# Substitutions in an antibody Fv against a bacterial glyoxalase-like domain-containing protein

The target was a bacterial glyoxalase-like domain-containing protein: MTQVARRMGAVFVDRCSQSWIVRDPDGNFWILPSAADGWRRRQPYDADKSDHLEPVPAHYRTMLGLPF

Starting Fv (binder residues are marked HC or LC for heavy or light chain, target residues carry no chain mark, and each chain is numbered sequentially): VH: QVQLVQSGAEVKKPGASVKVSCKASGYTFDDTGISWVRQAPGQGIEWMGWIIPKYSMTNYAQKVQGRVTMTTDRSTSTAYMDLRSLRSDDTAVYYCARMPGDDEDGEEELDAMDVWGQGTTVTVSS VL: DVVMTQSPLSLPVTLGQPASISCRSSQSIDSDDGDSSLNWFQQRPGQSPRRLIYKVSNRDSGVPDRFSGSGSGTDFTLKISRVEAEDVGFYYCMQSFGLPWTFGGGTKVEIK

Here is the predicted structure of the unmutated complex.
Amino acid sequence: MTQVARRMGAVFVDRCSQSWIVRDPDGNFWILPSAADGWRRRQPYDADKSDHLEPVPAHYRTMLGLPF
Amino acid sequence: QVQLVQSGAEVKKPGASVKVSCKASGYTFDDTGISWVRQAPGQGIEWMGWIIPKYSMTNYAQKVQGRVTMTTDRSTSTAYMDLRSLRSDDTAVYYCARMPGDDEDGEEELDAMDVWGQGTTVTVSS
Amino acid sequence: DVVMTQSPLSLPVTLGQPASISCRSSQSIDSDDGDSSLNWFQQRPGQSPRRLIYKVSNRDSGVPDRFSGSGSGTDFTLKISRVEAEDVGFYYCMQSFGLPWTFGGGTKVEIK
Repeated sequence: MTQVARRMGAVFVDRCSQSWIVRDPDGNFWILPSAADGWRRRQPYDADKSDHLEPVPAHYRTMLGLPF
Repeated sequence: QVQLVQSGAEVKKPGASVKVSCKASGYTFDDTGISWVRQAPGQGIEWMGWIIPKYSMTNYAQKVQGRVTMTTDRSTSTAYMDLRSLRSDDTAVYYCARMPGDDEDGEEELDAMDVWGQGTTVTVSS
Repeated sequence: DVVMTQSPLSLPVTLGQPASISCRSSQSIDSDDGDSSLNWFQQRPGQSPRRLIYKVSNRDSGVPDRFSGSGSGTDFTLKISRVEAEDVGFYYCMQSFGLPWTFGGGTKVEIK
């Protein structure tokens, strides 16, 4: 995966559920549990039904252990 | 400049709890996270978890899951780590450390734990 | 969990001579973009750790240029080109590629 694909991925907070939401480089959205292995335990997330997503800075990728 | 100042040493008995504070200054507290690590006597450093002050969201290492609670008081720029049900092998120096965020251009992550507190010695003994 | 293994555990050196510390991870810590999330910390006697290097080779502000880092994949090295008395203490590598973040066991540098 290239540097461009990494920049297209994004991290959000869903303020209503206090959950991490991740958009991967392919455009798919995932919800992560608050656990050390959260990315491995990710579940599909329906972003079309939410207007509570707040984007967060790129360094949150490191804090969540994302591969991108 | 950037500074993390921790509360003083604690002596506890097994089964008790300890709450360590970490007051931040010299940067905007909400801009990044605070990690907690510990270093037992004569041993290496173990990561315990982190908290994101802006959202009060946490992530705990499995070894301390269920016994640790990390919180912040954003009005005083202070992070707290509360460790319960203490055991003798919890004897360690506890550190808070900050994640510095991205570089000036916002293009690269500057990785983790660039500034550390002075440490808080917690001794758990019968 | 990614296990970080440091060697040597103890490194007695003569003032002015080079020192080299090895850190090996149990799996690759290279990201998809080719960067490796490998950090080096210095802990002088009686002090808290201080970050020296992030992402393998980037020195933090105020870190002398006698400290350098290199490596990729699973093999990483911290070098001190000419050891000074103030370099005495423990050195730790840490991976921040994946949670939980894990540290090497440390290397004690001392003057012989």

All structures and binding outcomes here were computational predictions, and none was measured.

## Candidate 1: HC Thr58→Trp, HC Glu107→Asp, LC Leu99→Ile

In the starting design, the first template, HC Thr58 grazed target Ser34, HC Glu107 formed a salt bridge with Arg7, and LC Leu99 lay against Ala36 and Leu64. The substitutions were predicted to impair binding and were dropped. HC Trp58 rested on Ser34, but the pose shifted, the salt bridge vanished and LC Ile99 kept only Leu64. Aspartate's shorter reach and isoleucine's branching near the backbone may both have contributed.

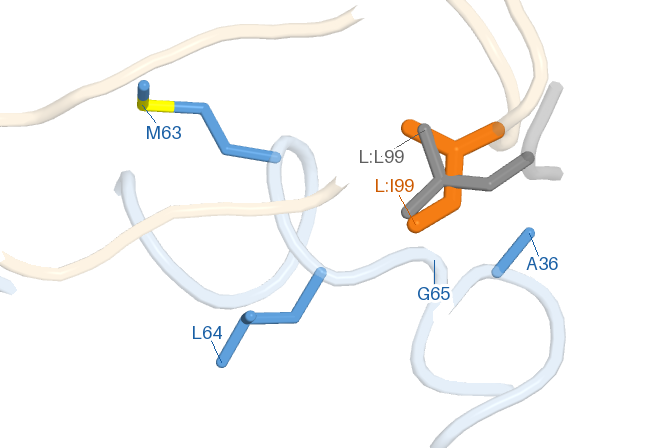
LC Leu99→Ile beside Ala36, Met63 and Leu64, with the old side chain gray, the new one orange and target residues blue. Throughout, dashed lines are the polar contacts of just the one model drawn; the text counts only contacts that most of the models share.

## Candidate 2: HC Thr32→Gly, HC Met99→Glu, LC Ser31→Asn, LC Asp33→Tyr

HC Thr32 brushed His59, HC Met99 contacted Met63, LC Ser31 had no stable partner, and LC Asp33 formed a salt bridge with Arg6. This candidate came out ahead in the prediction and became the template. LC Asn31 now met Pro67 and LC Tyr33 met Phe68, while HC Glu99 retained Met63 and HC Gly32 skimmed His59 and Tyr60. Covering the target's hydrophobic C-terminus plausibly outweighed the lost salt bridge, although no substitution was tested alone.

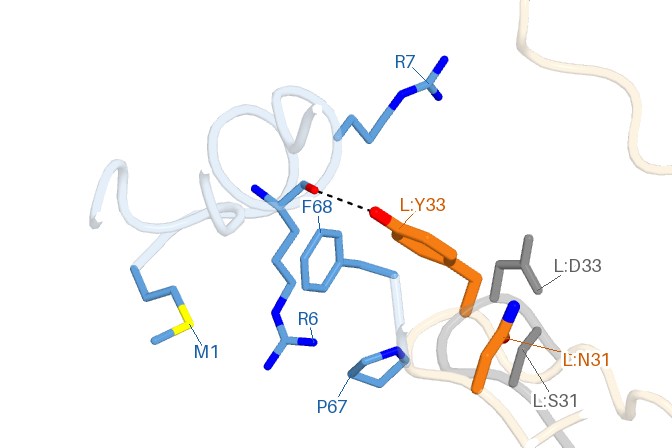
LC Asp33→Tyr and LC Ser31→Asn with target Arg6, Arg7, Pro67 and Phe68.

## Candidate 3: HC Lys54→Glu, HC Leu110→Ile, LC Ser96→Asn

HC Lys54 by now only grazed target Glu54, LC Ser96 brushed Thr62, and HC Leu110 made no lasting contact. Predicted binding improved, and all three substitutions were carried forward. HC Asn59 gained packing against Ala36, and HC Asp111 against Thr62. However, HC Glu54 sat near the like-charged target Glu54, which lost its hydrogen bond with HC Tyr55, so the contacts did not clearly explain the gain.

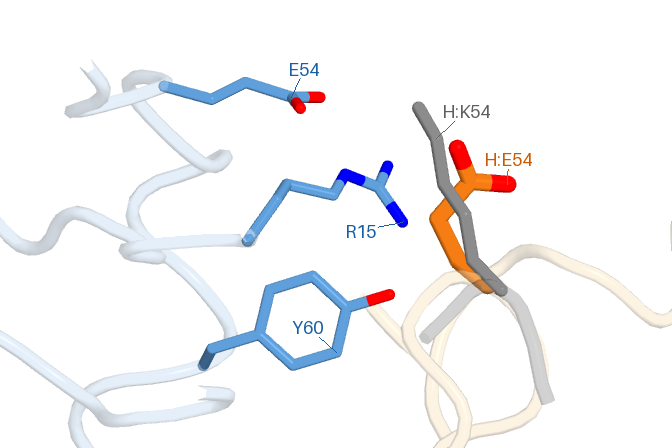
HC Lys54→Glu with target Arg15, Glu54 and Tyr60.

## Candidate 4: HC Gly101→Val, HC Asp111→Leu, LC Tyr33→Asp, LC Leu99→Tyr

HC Gly101 skimmed His59, HC Asp111 contacted Thr62, LC Tyr33 covered Phe68, and LC Leu99 bridged Ala36 and Leu64. The candidate was expected to be a much weaker binder. In a shifted pose, HC Val101 reached His59 and LC Tyr99 traded Leu64 for Met63, while HC Leu111 and LC Asp33 had no steady partners. The added bulk may have displaced the binder, since HC Trp50 also lost its hydrogen bond to Met63.

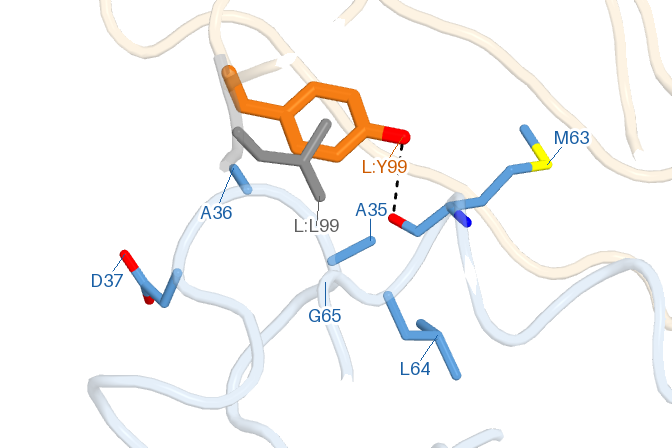
LC Leu99→Tyr with target Ala36, Met63 and Leu64.

## Candidate 5: HC Asp102→Ser, LC Asn96→Asp

HC Asp102 rested against His59, and LC Asn96 lightly touched Thr62. The pair was predicted to weaken binding sharply. LC Asp96 settled against Thr62, but the smaller HC Ser102 scarcely reached His59. A backbone hydrogen bond from HC Gly32 to Tyr60 disappeared, as did light-chain packing against Pro67, suggesting a disturbance that spread beyond the substituted sites.

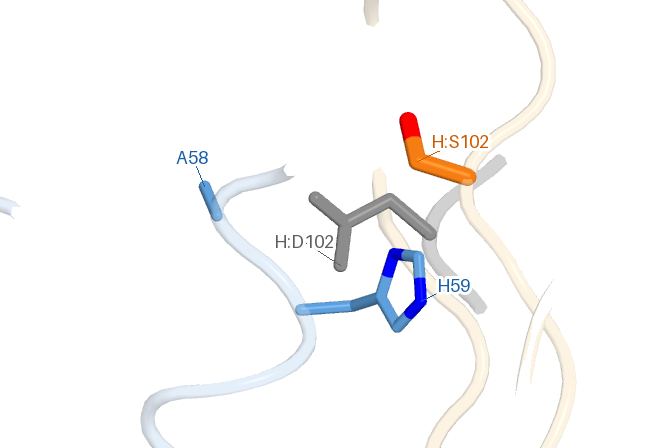
HC Asp102→Ser with target Ala58 and His59.

## Candidate 6: LC Asp32→Glu, LC Pro100→Thr

LC Asp32 held Pro67 through packing and a hydrogen bond between backbones, while LC Pro100 grazed Ala36. The candidate came out behind in the prediction. LC Glu32 preserved the Pro67 interactions, but LC Thr100 made no stable contact. The pose shifted, separating HC Trp50 from Leu64 and HC Tyr55 from Arg15. Proline restricts the backbone, so removing it may have loosened CDR-L3.

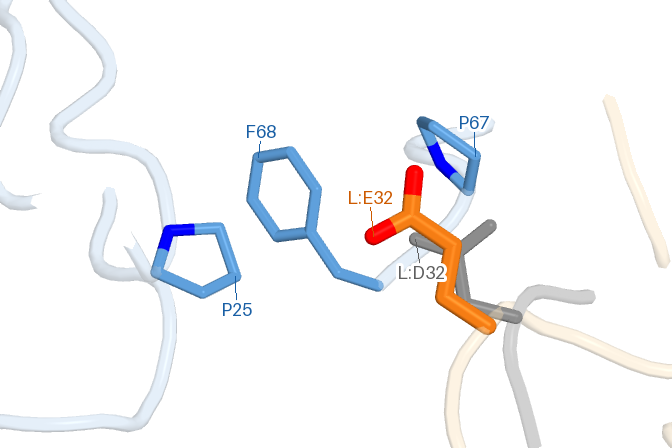
LC Asp32→Glu with target Pro25, Pro67 and Phe68.

## Candidate 7: HC Asp102→His, LC Tyr33→Val, LC Trp101→Leu

HC Asp102 contacted His59, LC Tyr33 lay on Phe68, and LC Trp101 pressed against Met63. Together the substitutions were predicted to impair binding severely. No reliable arrangement of the complex emerged, so new contacts could not be assigned. Replacing both aromatic side chains with smaller ones may have removed too much packing surface.

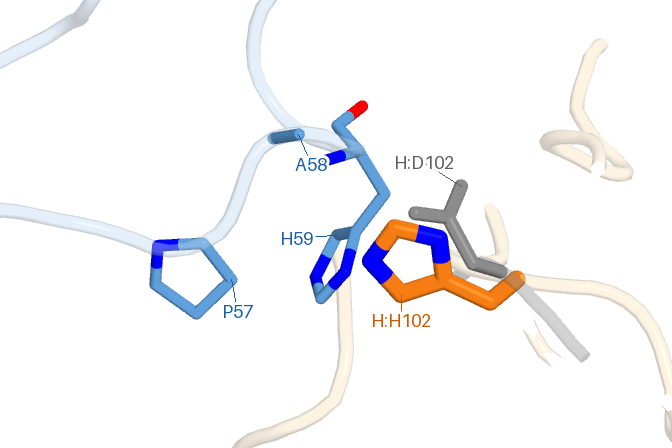
HC Asp102→His, overlaid on the template's pose, with target Pro57, Ala58 and His59.

## Candidate 8: HC Ser56→Arg, HC Glu109→Asp, LC Leu99→Asn

HC Ser56 brushed Gln18, HC Glu109 contacted His59 and hydrogen-bonded to Thr62, and LC Leu99 spanned Ala36 and Leu64. The result was expected to be a weaker binder. Neither new heavy-chain residue engaged the target steadily, and LC Asn99 bonded to the Ala36 backbone but lost Leu64. Aspartate was probably too short to reach Thr62, and polar asparagine a poor partner for leucine.

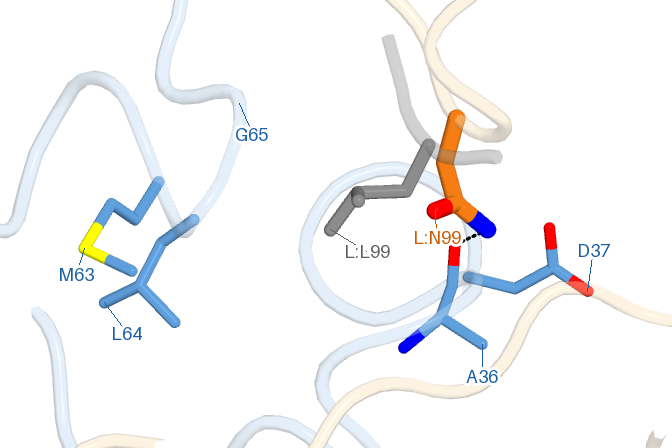
LC Leu99→Asn with target Ala36, Asp37 and Leu64.

## Candidate 9: HC Tyr55→Val, HC Glu109→Trp, LC Leu99→Met

HC Tyr55 nestled among Val13, Arg15, Val56 and Tyr60, HC Glu109 engaged His59 and Thr62, and LC Leu99 touched Ala36 and Leu64. This combination fell far behind in the prediction. HC Val55 gained Trp20 but lost Val56 and Tyr60, HC Trp109 lacked the Thr62 hydrogen bond, and LC Met99 kept only Ala36. Among these losses, valine likely left unfilled some of the space the ring had occupied.

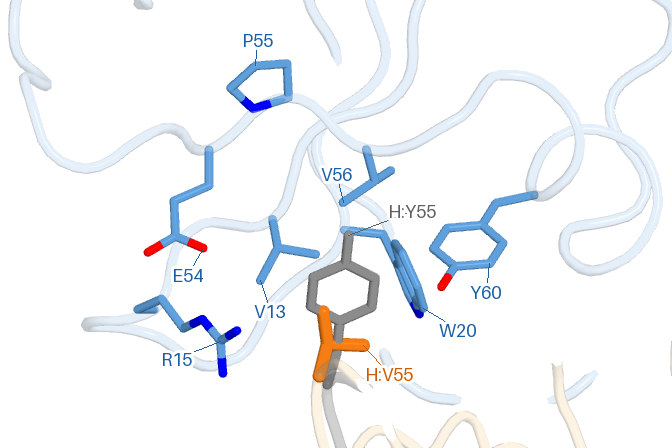
HC Tyr55→Val with target Val13, Arg15, Trp20, Val56 and Tyr60.

## Candidate 10: LC Asp32→Phe, LC Pro100→Thr

In the template, LC Asp32 held Pro67 and LC Pro100 skimmed Ala36. Binding was predicted to weaken greatly. LC Phe32 kept Pro67 and added Phe68, yet heavy-chain contacts with Tyr60, Arg15 and Ser19 were lost. Candidate 6 shared LC Pro100→Thr and suffered less, so phenylalanine appeared more disruptive than glutamate here, despite its extra local packing.

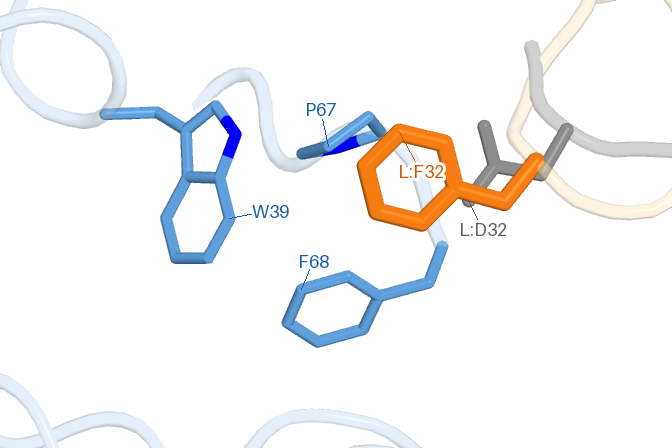
LC Asp32→Phe with target Trp39, Pro67 and Phe68.

## Candidate 11: HC Ser56→Lys, LC Tyr33→Met

HC Ser56 lightly touched Gln18, while LC Tyr33 covered Phe68. These substitutions were predicted to impair binding. HC Lys56 made a backbone hydrogen bond to Gln18, but LC Met33 found no stable partner. A flexible hydrophobic chain apparently could not stand in for the flat ring against Phe68.

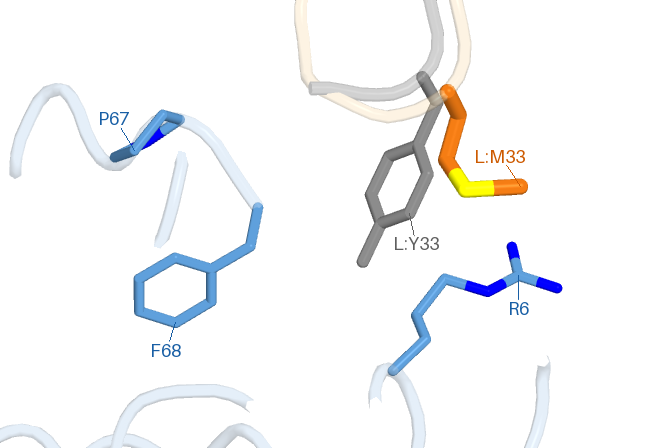
LC Tyr33→Met with target Arg6, Pro67 and Phe68.

## Candidate 12: HC Asp30→Ala, HC Asn59→Asp, LC Leu99→Met, LC Pro100→Tyr

HC Asp30 grazed Tyr60, and HC Asn59 hydrogen-bonded to the backbone of Ala35 and Ala36. LC Leu99 contacted Ala36 and Leu64, with LC Pro100 brushing Ala36. A much weaker binder was expected from this set. LC Tyr100 leaned on Ala36 and LC Met99 exchanged its packing for a backbone bond with Met63, while HC Asp59 lost the hydrogen bonds. Aspartate lacks asparagine's side-chain donor, which probably mattered opposite backbone carbonyls.

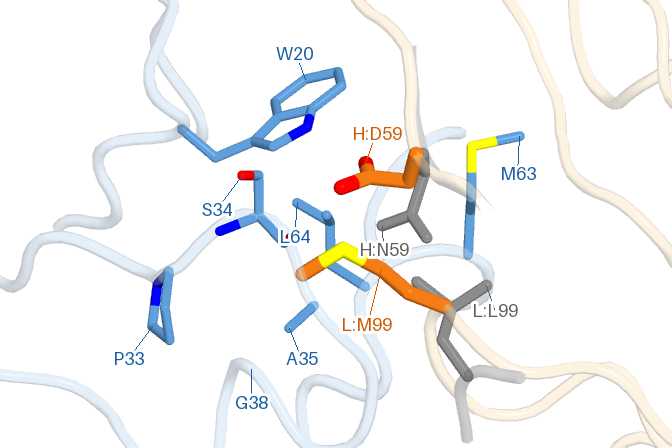
LC Leu99→Met and HC Asn59→Asp with target Ser34, Ala35, Met63 and Leu64, the old binder overlaid on the new pose.

## Candidate 13: HC Asp30→Glu, HC Glu107→Thr, LC Tyr33→Asn

HC Asp30 and HC Glu107 made glancing contacts with Tyr60 and Thr2, respectively, and LC Tyr33 rested on Phe68. The prediction put this candidate far behind. HC Glu30 still grazed Tyr60, HC Thr107 and LC Asn33 had no lasting partners, and LC Asn31 released Pro67. Losing hold of the target's C-terminus seemed the likeliest cause.

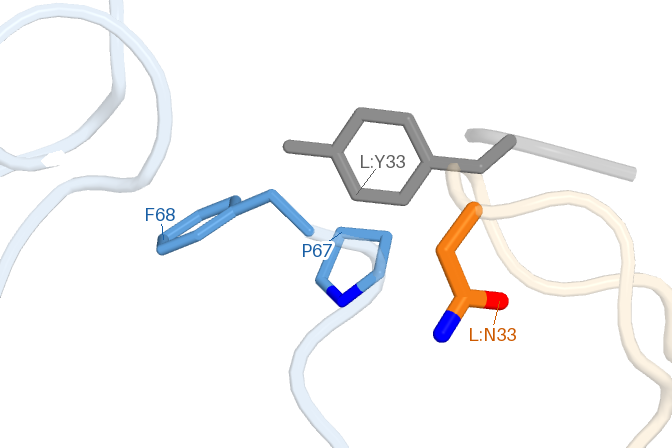
LC Tyr33→Asn with target Pro67 and Phe68.

## Candidate 14: HC Glu107→Asp, HC Glu109→Ile, HC Asp111→His, LC Tyr33→Trp

HC Glu107 brushed Thr2, HC Glu109 and HC Asp111 both engaged Thr62, and LC Tyr33 contacted Phe68. The substitutions were predicted to weaken binding. HC Ile109, whose side chain cannot hydrogen-bond, only skimmed Thr62, and HC Asp107 and HC His111 made no steady contacts. LC Trp33 met Met8 instead of Phe68, suggesting that aromatic rings were not interchangeable there.

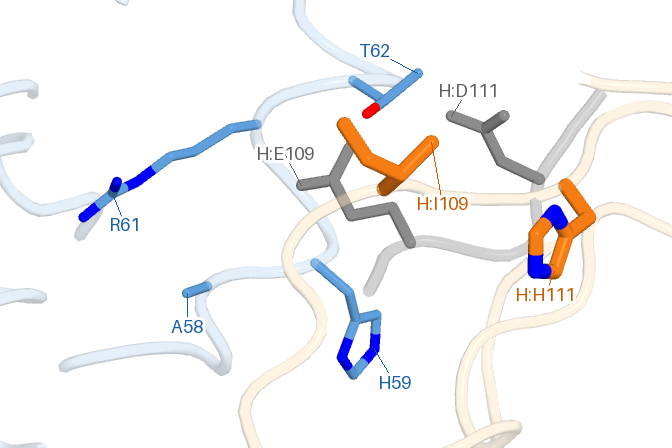
HC Glu109→Ile and HC Asp111→His with target His59, Arg61 and Thr62.

## Candidate 15: HC Glu99→Ile, LC Leu99→Val

HC Glu99 lay against Met63, and LC Leu99 bridged Ala36 and Leu64. This candidate was expected to be a far weaker binder. HC Ile99 retained Met63, but LC Val99 lost Leu64, probably for lack of reach. The HC Gly32 bond to Tyr60 and the HC Asp111 contact with Thr62 also went, and either substitution could have been responsible.

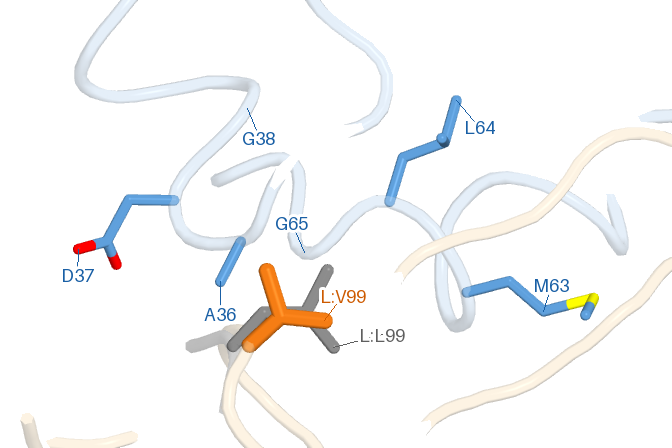
LC Leu99→Val with target Ala36, Met63 and Leu64.

## Candidate 16: LC Ile29→Val, LC Gly98→Val

Neither LC Ile29 nor LC Gly98 touched the target consistently. The pair was predicted to strengthen binding and entered the template. LC Val98 now lay against Arg40, LC Phe97 gained Pro67, and LC Trp101 regained Thr62. Valine plausibly supplied packing surface that glycine lacked, although LC Val29, still without a partner, might have helped indirectly.

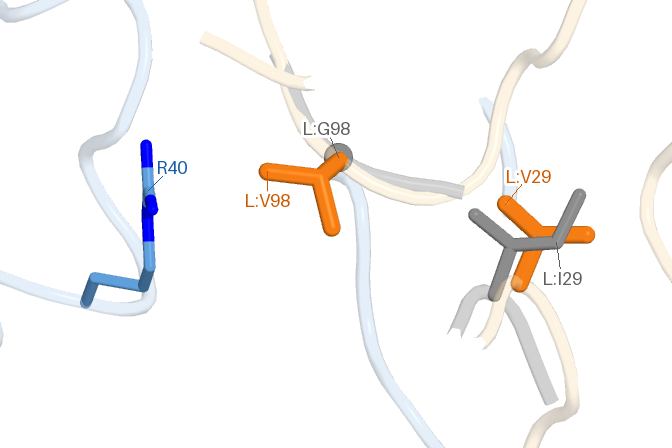
LC Gly98→Val and LC Ile29→Val with target Arg40.

## Candidate 17: HC Glu108→Pro, LC Asn31→Ser, LC Tyr33→Asp

HC Glu108 had no stable contact, whereas LC Asn31 and LC Tyr33 covered Pro67 and Phe68. The candidate came out far behind the new template in the prediction. None of the new residues held the target. Restoring the starting light-chain residues probably undid the packing gained in candidate 2, though proline may also have distorted CDR-H3.

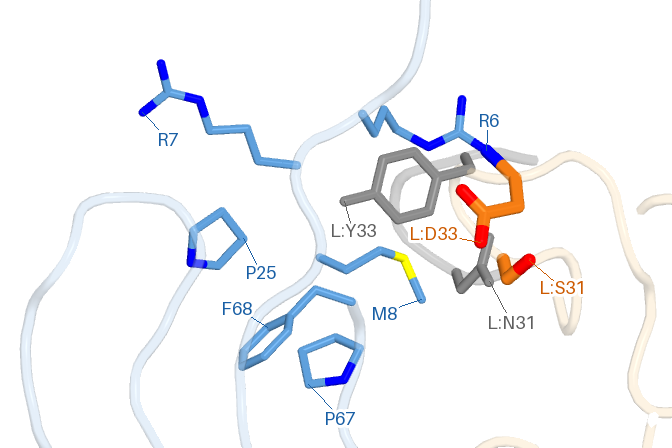
LC Tyr33→Asp and LC Asn31→Ser with target Arg6, Pro67 and Phe68.

## Candidate 18: HC Gly32→Leu, HC Ile52→Val, LC Tyr33→Asn

The HC Gly32 backbone bonded to Tyr60, HC Ile52 fitted against Trp20, Tyr60 and Met63, and LC Tyr33 met Phe68. The changes were predicted to impair binding. HC Leu32 lost the hydrogen bond, HC Val52 lost Met63, and LC Asn33 only grazed Phe68. Leucine may have obstructed a close backbone approach, while the smaller residues offered less packing.

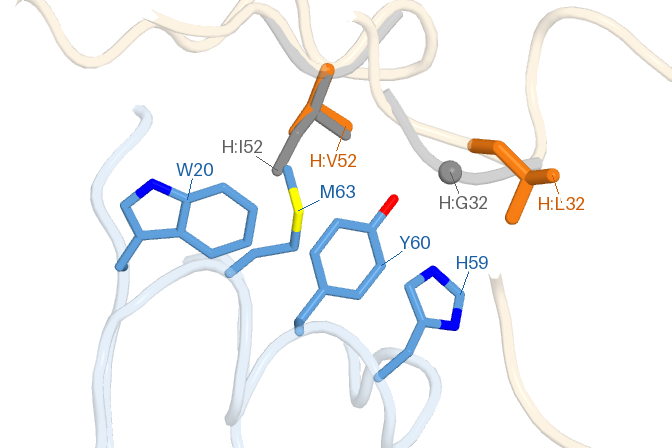
HC Ile52→Val and HC Gly32→Leu with target Trp20, His59, Tyr60 and Met63.

## The resulting design and what the predictions favored

Candidate 16 was the best design overall: VH: QVQLVQSGAEVKKPGASVKVSCKASGYTFDDGGISWVRQAPGQGIEWMGWIIPEYSMTNYAQKVQGRVTMTTDRSTSTAYMDLRSLRSDDTAVYYCAREPGDDEDGEEEIDAMDVWGQGTTVTVSS VL: DVVMTQSPLSLPVTLGQPASISCRSSQSVDNDYGDSSLNWFQQRPGQSPRRLIYKVSNRDSGVPDRFSGSGSGTDFTLKISRVEAEDVGFYYCMQNFVLPWTFGGGTKVEIK

It carried HC Thr32→Gly, Lys54→Glu, Met99→Glu and Leu110→Ile, plus LC Ile29→Val, Ser31→Asn, Asp33→Tyr, Ser96→Asn and Gly98→Val. It was expected to be a much stronger binder than the starting Fv, and its interface was modelled confidently. There HC Glu54 formed a salt bridge with Arg15, perhaps offsetting repulsion from target Glu54.

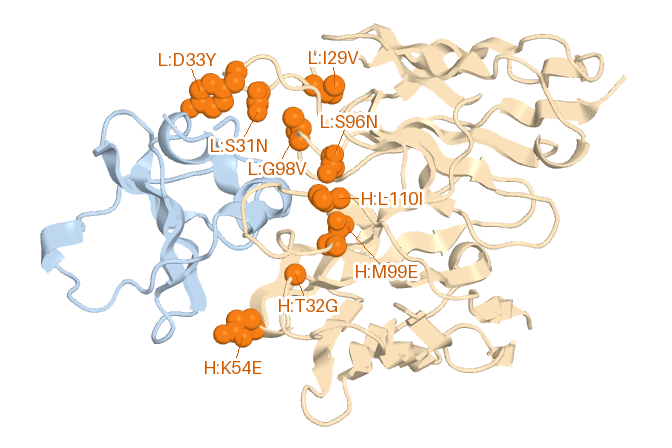
The whole final complex, with the target pale blue, the binder pale orange and side chains differing from the start as orange spheres.

The predictions favored a hydrophobic core of HC Trp50, HC Ile52, HC Tyr55, HC Met57 and LC Trp101 over the target surface around Trp20, Tyr60 and Met63. Around it they favored a hydrogen-bond donor at HC 59 for the Ala35–Ala36 backbone, glutamate's reach at HC 109 for Thr62, and glycine at HC 32, whose bond to Tyr60 vanished in most candidates that fell behind.

In the light chain, they favored LC Asn31 and LC Tyr33 against Pro67 and Phe68, a small hydrophobic side chain at LC 98 against Arg40, and leucine at LC 99, the only residue tried there that spanned Ala36 and Leu64. They disfavored shortening side chains that just reached their partners, replacing LC Tyr33 or LC Pro100, and adding bulk that gained local packing at the expense of heavy-chain contacts. Because substitutions always came in groups, these preferences for individual positions remained inferences.